Mutations in a minibinder designed against a Caulobacteraceae DUF2218 protein

The binder covered a largely helical surface of a DUF2218 domain-containing protein from Caulobacteraceae, where aromatic side chains lay among histidines and arginines, with loops at the edges. All structures were models, and each outcome reflects a computed assessment of the interface rather than a measurement of affinity.

Target sequence: MPETLARVPTQHAARYLQQLCKHWAHRFEVDFTPDHAVVALPEARLTLNAFPDALEILVQGESLDGVLRMRDVVQSHVDGFAFREAPLKFAWRRRQDNGAE

Starting binder sequence: QYPFTEEDLRRMARLLLGFPKSPEQREEFQRFLDRANELIASGETDPEAYEELDEEYVDLYSAAAPI

The predicted pose of the binder on its target:
């Protein structure tokens, strides 16, 4: 299953998580706590984890093109909410294979 | 980081005025931007003054964003 992830350095991760979730709650299925969220985007499942020094973002879906489109949507929204420290450093990467086990 | 810079103001303007959904929303965004500009030009350094603007920006941006 295609996926991409980022660990975005910021002191405001929980704030951005809440802003994203409140923004999308009117249009998509969103389940969130102060530091963890799952959002059902049109072409991907978004998972957010907020730490004191970073926001972790995981985008998973059935097609690579859909995952990359939703990745770009997520990045642009985070940068929009974070306009004062944007552009943030996303450094998107694929999950590595761990081998058997 | 406070205070807001002129670059911050330009980013806010681009993000908010790109997609106003009504003349009333456009006026609301412009009024906000005028207040932000006045605060920056005044040399204000109190973090609370900028925190209030930051919170308002978030609500406005959320209303403007297309998805």
């Amino acid at each position: 299953m295609p996926e991409t992830l980022a660990r975005v350095p910021t002191q405001h991760a929980a704030r951005y998580l809440q802003q994203l979730c409140k923004h999308w709650a009117h249009r998509f299925e969103v389940d969130f706590t102060p530091d963890h969220a799952v959002v059902a985007l049109p072409e991907a499942r978004l998972t957010l984890n907020a730490f004191p020094d970073a926001l972790e973002i995981l985008v998973q879906g059935e097609s690579l093109d859909g995952v990359l489109r939703m990745r770009d949507v997520v990045q642009s929204h985070v940068d929009g909410f974070a306009f004062r420290e944007a552009p943030l450093k996303f450094a998107w990467r694929r999950r590595q294979d761990n081998g058997a086990e | 980081q406070y205070p807001f810079t002129e670059e911050d103001l330009r980013r806010m303007a681009r993000l908010l005025l790109g997609f106003p959904k009504s003349p009333e929303q456009r006026e609301e965004f412009q009024r906000f931007l005028d207040r932000a500009n006045e605060l920056i030009a005044s040399g204000e350094t109190d973090p609370e003054a900028y925190e209030e603007l930051d919170e308002e920006y978030v609500d406005l941006y959320s209303a403007a964003a297309p998805i």

The 67-residue binder began with contacts in three areas. Its N-terminal loop and helix 1 met the target loop carrying F83 and R84, mainly through Y2, F4, R11 and M12. Helix 3 added D54, which paired with target R15 and R84, and laid Y57, V58, Y61 and S62 across a patch centered on target G80 and F81. The C-terminal tail reached target H23, W24, R27 and H77 and ended with I67 against target F28, P42 and V73. Each variant was built on and compared with the best design so far, called the reference.

The first variant, R11->Y/D54->K, was predicted to bind more weakly than the starting design. R11 in helix 1 had hydrogen-bonded to the backbone of target F83 and A86, while D54 had formed salt bridges with two target arginines. A lysine facing those arginines could be repelled, but the variant could not be placed reliably on the target, and the two mutations were not separated.

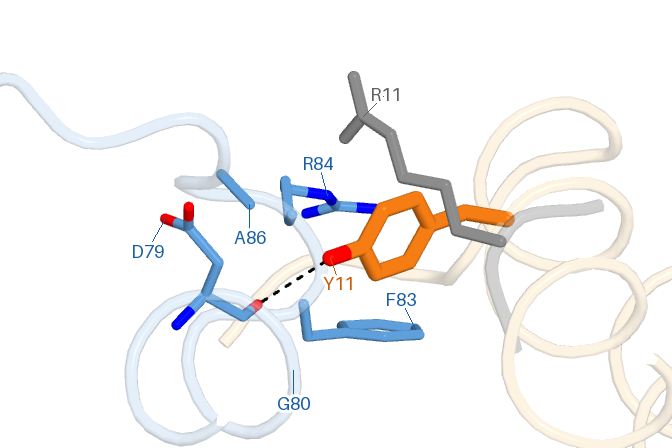
R11->Y is shown near target F83, R84 and A86, with the old side chain gray, the new one orange and target residues blue. Only one of the repeated predictions is pictured each time, with dashes for its possible hydrogen bonds; only those that persist from model to model count as bonds in the text.

Y2->F/D8->E gave a predicted gain and became the reference. In helix 1, D8 had only grazed target F83 and R84, whereas the longer E8 lay against R84 and formed a salt bridge with it. F2 gave up the tyrosine's hydrogen bond and most of its contact with that arginine, and D54 lost its pairing with target R15. The new salt bridge was a plausible source of the gain, although neither mutation was tested alone.

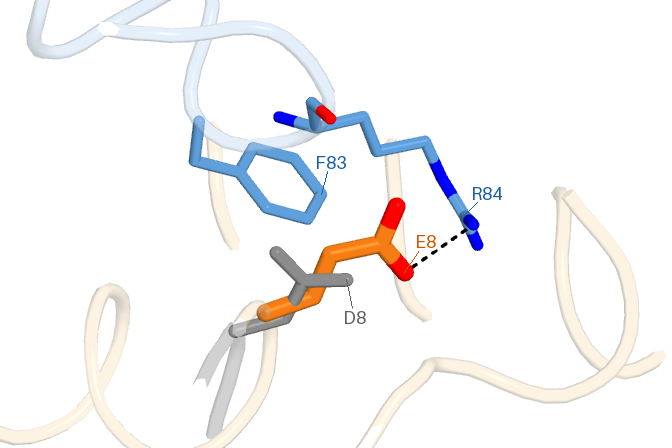
D8->E is shown beside target F83 and R84.

D54->V scored below the reference. Valine touched target F83 but could not replace the aspartate's salt bridge to target R84, and the contacts of binder S62 shifted farther along helix 3. The result suggested that charge pairing at position 54 was worth more than a small hydrophobic contact.

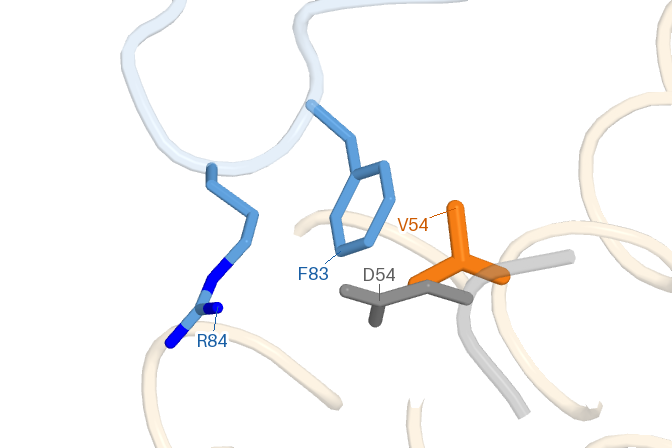
D54->V is shown with target F83 and R84.

F2->P, in the N-terminal loop, was expected to be a much stronger binder and was carried forward. Phenylalanine had made little contact with target R84, but the backbone of P2 hydrogen-bonded to it, and the neighboring Q1 now packed and hydrogen-bonded there too. Binder L15 gained contact with target G80, while R11 lost its hydrogen bonds to the target backbone. Proline restricts backbone rotation and may have held the loop in a shape suited to the arginine.

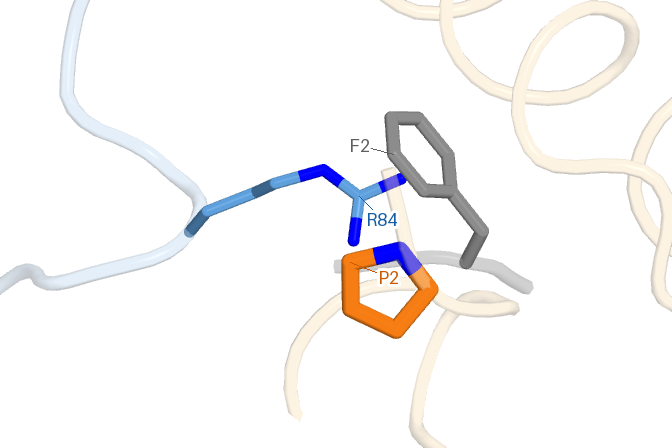
F2->P is shown next to target R84.

F4->Y/D54->S/I67->F produced a large predicted loss. Y4 still rested on target F83 and R84, but S54 lacked the salt bridge. At the tail, F67 added contacts with target W24 and M70 and lost a backbone hydrogen bond to target R27. The missing charge was consistent with the valine result, though the added hydroxyl at position 4 or the bulk at position 67 could also have contributed.

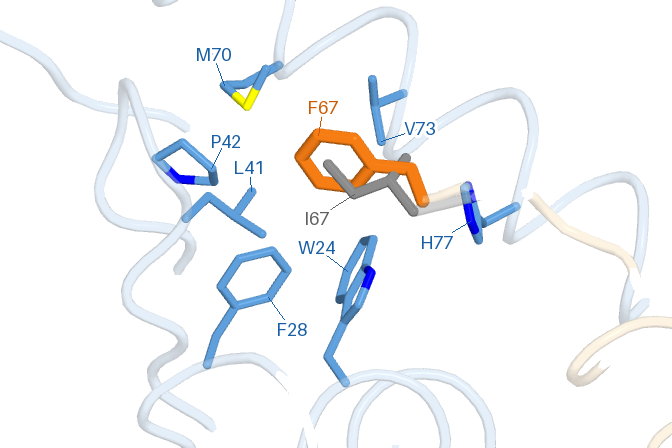
I67->F is shown among target W24, F28, P42, M70 and V73.

M12->A/I67->L scored level with the reference and was not retained. A12 in helix 1 still touched target F83, and binder L15 joined it there. L67 lost contact with target P42 but kept the packing against F28 and V73 and all the terminal backbone hydrogen bonds. Both positions appeared to tolerate these aliphatic replacements.

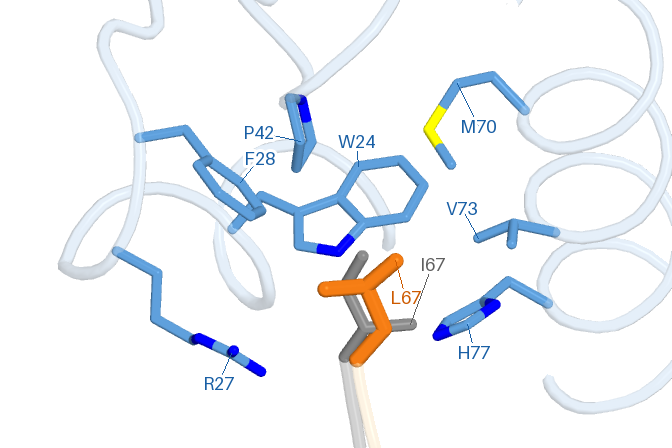
I67->L is shown with target W24, R27, F28, P42 and V73.

F4->L/S62->E/A65->G was computed to be strongly unfavorable. Leucine scarcely reached target F83 and R84, against which the phenylalanine ring had packed. E62, at the end of helix 3, lost serine's side-chain hydrogen bond to target H23. G65 gained a backbone hydrogen bond to target R27 but gave up alanine's contact with target H77. Packing was thus reduced at both ends of the binder, and glycine may also have loosened the tail, but the individual costs were unresolved.

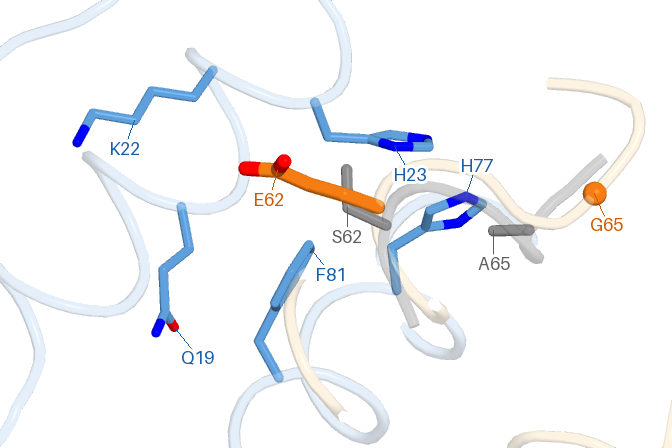
S62->E and A65->G are shown near target H23, H77 and F81.

K21->A/A65->L/I67->L was predicted to bind more tightly, and all three mutations entered the reference. L65 in the tail packed against both target H23 and H77, where alanine had reached only H77, and binder R11 recovered its hydrogen bonds to the target backbone. Loop position 21 made no persistent contact with either side chain, and L67 behaved as it had in the earlier neutral variant. Better coverage of the two histidine rings was therefore the likeliest explanation, although A65->L was not isolated.

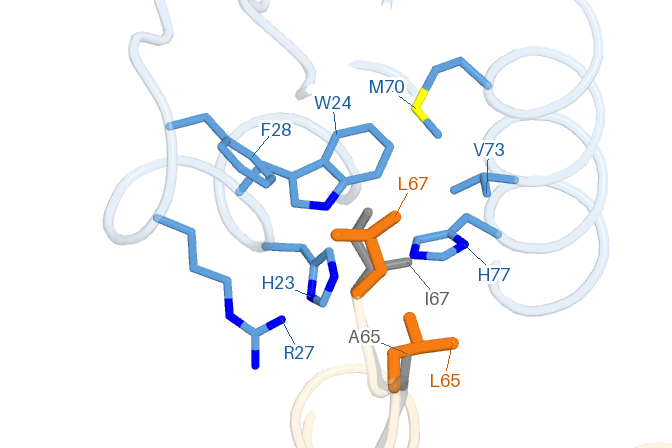
I67->L and A65->L are shown with target H23, W24, F28, V73 and H77.

Q1->S left predicted binding essentially unchanged, and Q1 was kept. The short serine lost glutamine's hydrogen bond and nearly all its packing with target R84. These contacts at the very start of the chain apparently mattered little, perhaps because several other binder residues already surrounded the arginine.

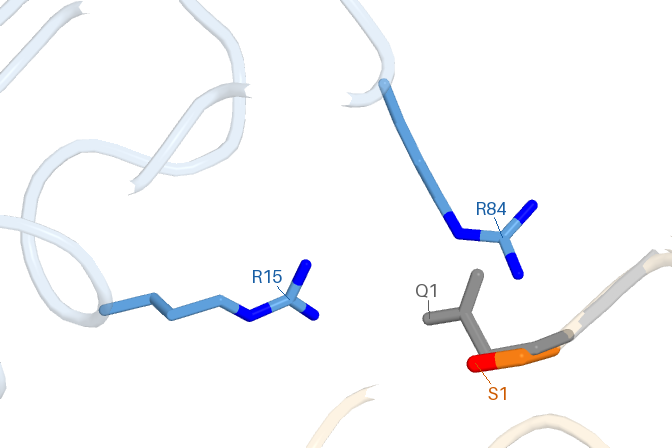
Q1->S is shown with target R15 and R84.

F4->N/L67->I scored far below the reference. The small, polar N4 had no lasting contact with the target, and binder Q1 also came away from target R84. I67 regained contact with target P42 and preserved the terminal hydrogen bonds. Since isoleucine had served in earlier references, removal of the F4 ring from target F83 and R84 was the probable cause.

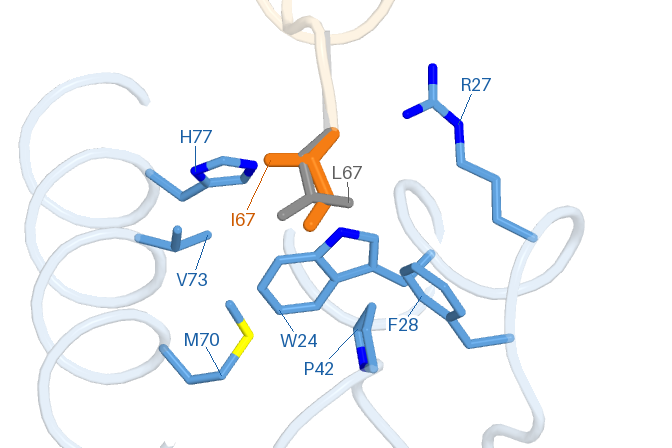
L67->I is shown near target F28, P42 and V73.

A13->R was computed to be neutral and was not adopted. Although position 13 lay in helix 1 beside the contacting M12, neither alanine nor the much longer arginine engaged the target consistently.

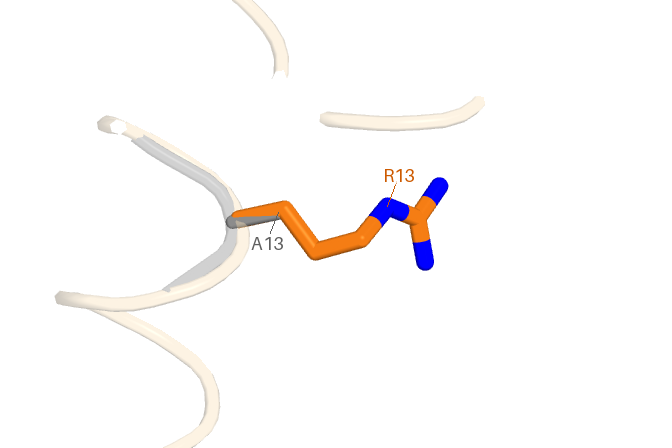
A13->R is shown with no target residue close enough to be drawn.

N37->Q made no appreciable difference to the prediction, so the reference stood. The mutation lengthened an amide side chain in helix 2, which did not contribute to the interface.

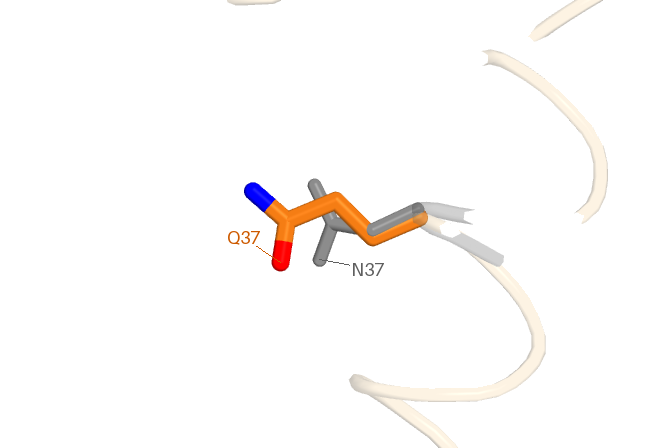
N37->Q is shown without any target residue in range.

With E48->K, predicted binding again stayed about the same, and E48 remained. This helix 3 position made no stable target contact before or after, which probably explains why even a charge reversal was tolerated.

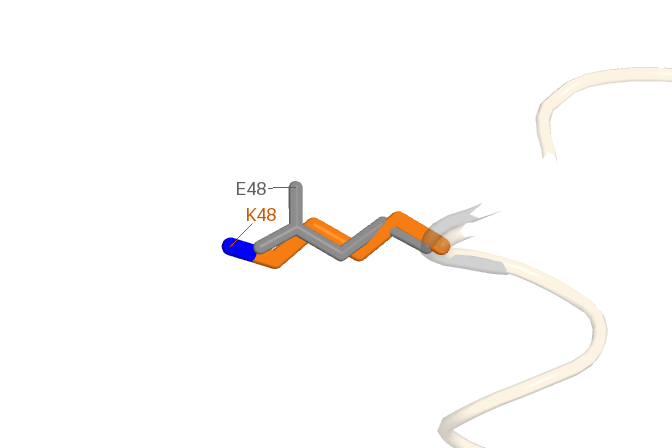
E48->K is shown with no target residue nearby.

Q1->S/M12->A/E55->D scored on a par with the reference and was set aside. S1 again withdrew from target R84, A12 maintained contact with target F83, and neither acid at position 55 in helix 3 engaged the target. Binder P3 and R11 gained hydrogen bonds to target R84 with no net benefit. The result agreed with the earlier tolerance of shorter side chains at positions 1 and 12.

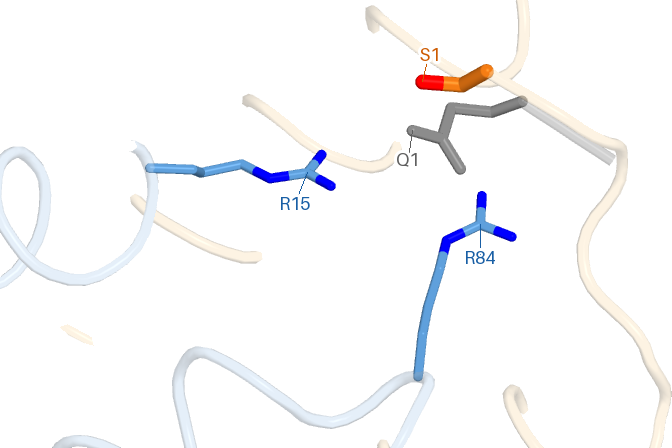
Q1->S is shown in the vicinity of target R15 and R84.

F4->L/D54->E/Y61->W was expected to be a far weaker binder. L4 again made only marginal contact with target F83 and R84. E54 preserved the salt bridge to R84 but no longer packed against it. W61 still covered target G80 and F81 but, lacking tyrosine's hydroxyl, lost the hydrogen bonds to the backbone of target S76 and H77. Keeping an acid at position 54 was thus insufficient in this combination, and the loss could not be assigned to one mutation.

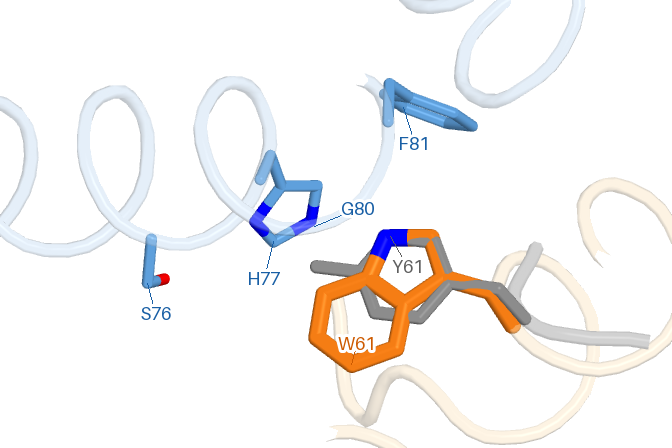
Y61->W is shown with target S76, H77, G80 and F81.

For E38->A, the computed outcome was indistinguishable from the reference, which was retained. The mutation removed a charge from helix 2, where neither side chain had a regular partner on the target.

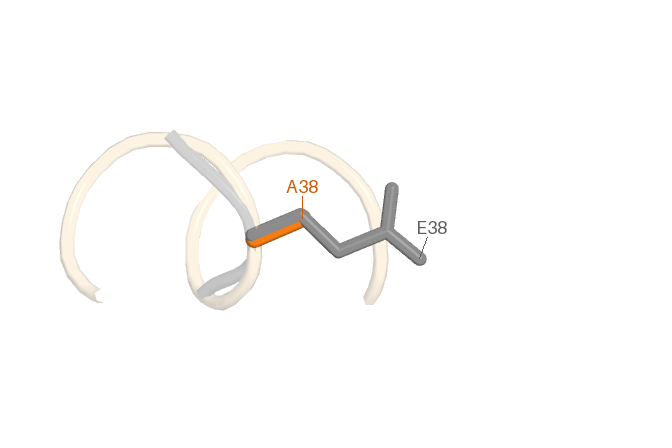
E38->A is shown with no target residue within drawing distance.

E52->A brought neither a predicted gain nor a loss and was not carried forward. Unlike the nearby D54, this helix 3 acid had no salt bridge to the target to lose, and alanine added no contact.

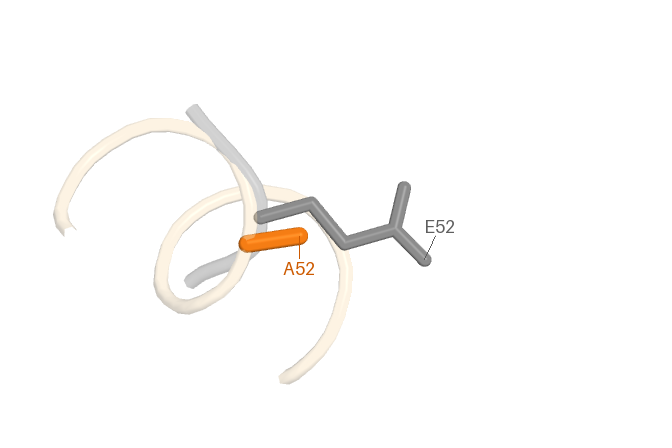
E52->A is shown without neighboring target residues.

Q1->E/D54->L/S62->E was predicted to bind much more weakly. Despite its complementary charge, E1 did not settle against target R84. L54 touched target F83 but lacked the salt bridge. E62 kept a side-chain hydrogen bond to target H23 while losing the backbone one and its contact with target F81. Binder V58, Y61 and L65 also lost packing, suggesting a wider disturbance along helix 3. The uncharged residue at position 54 was a likely contributor, with an unknown share from the other mutations.

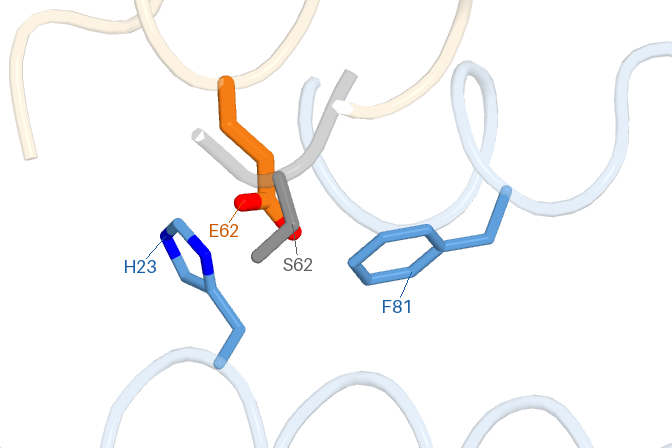
S62->E is shown beside target H23 and F81.

The best design overall was the reference established by K21->A/A65->L/I67->L. It differed from the start by Y2->P/D8->E/K21->A/A65->L/I67->L, scored far above it, and had a confidently modelled interface.

Final binder sequence: QPPFTEEELRRMARLLLGFPASPEQREEFQRFLDRANELIASGETDPEAYEELDEEYVDLYSAALPL

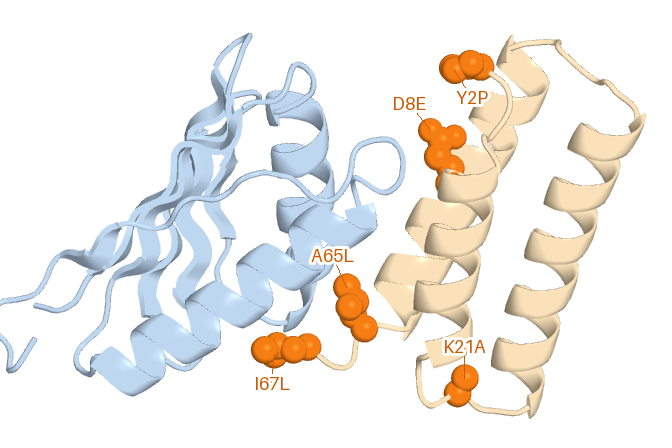
The final complex is shown with the target pale blue, the binder pale orange and the side chains that differ from the start as orange spheres.

Taken together, the predictions favored a binder that enclosed target F83 and R84 with proline at position 2, phenylalanine at 4, and the acids E8 and D54. Proline and aspartate were supported by single mutations, and every variant replacing F4 showed a large predicted loss, though always with other changes. Binder R11 and Y57 supplied hydrogen bonds to the adjacent target backbone. Over target G80, F81 and H23, the preferred designs kept V58, the ring and hydroxyl of Y61, and the small, polar S62. In the tail, they placed leucine at 65 against target H23 and H77, and leucine or isoleucine at 67 against target F28 and V73.

The predictions argued against uncharged or positive residues at binder position 54 and against replacing F4. On weaker evidence from combined mutations, they also disfavored tryptophan at 61, glutamate at 62, glycine at 65 and phenylalanine at 67. Positions 1 and 12 tolerated smaller side chains, and the mutations tried away from the interface at 13, 37, 38, 48, 52 and 55 offered no computed advantage.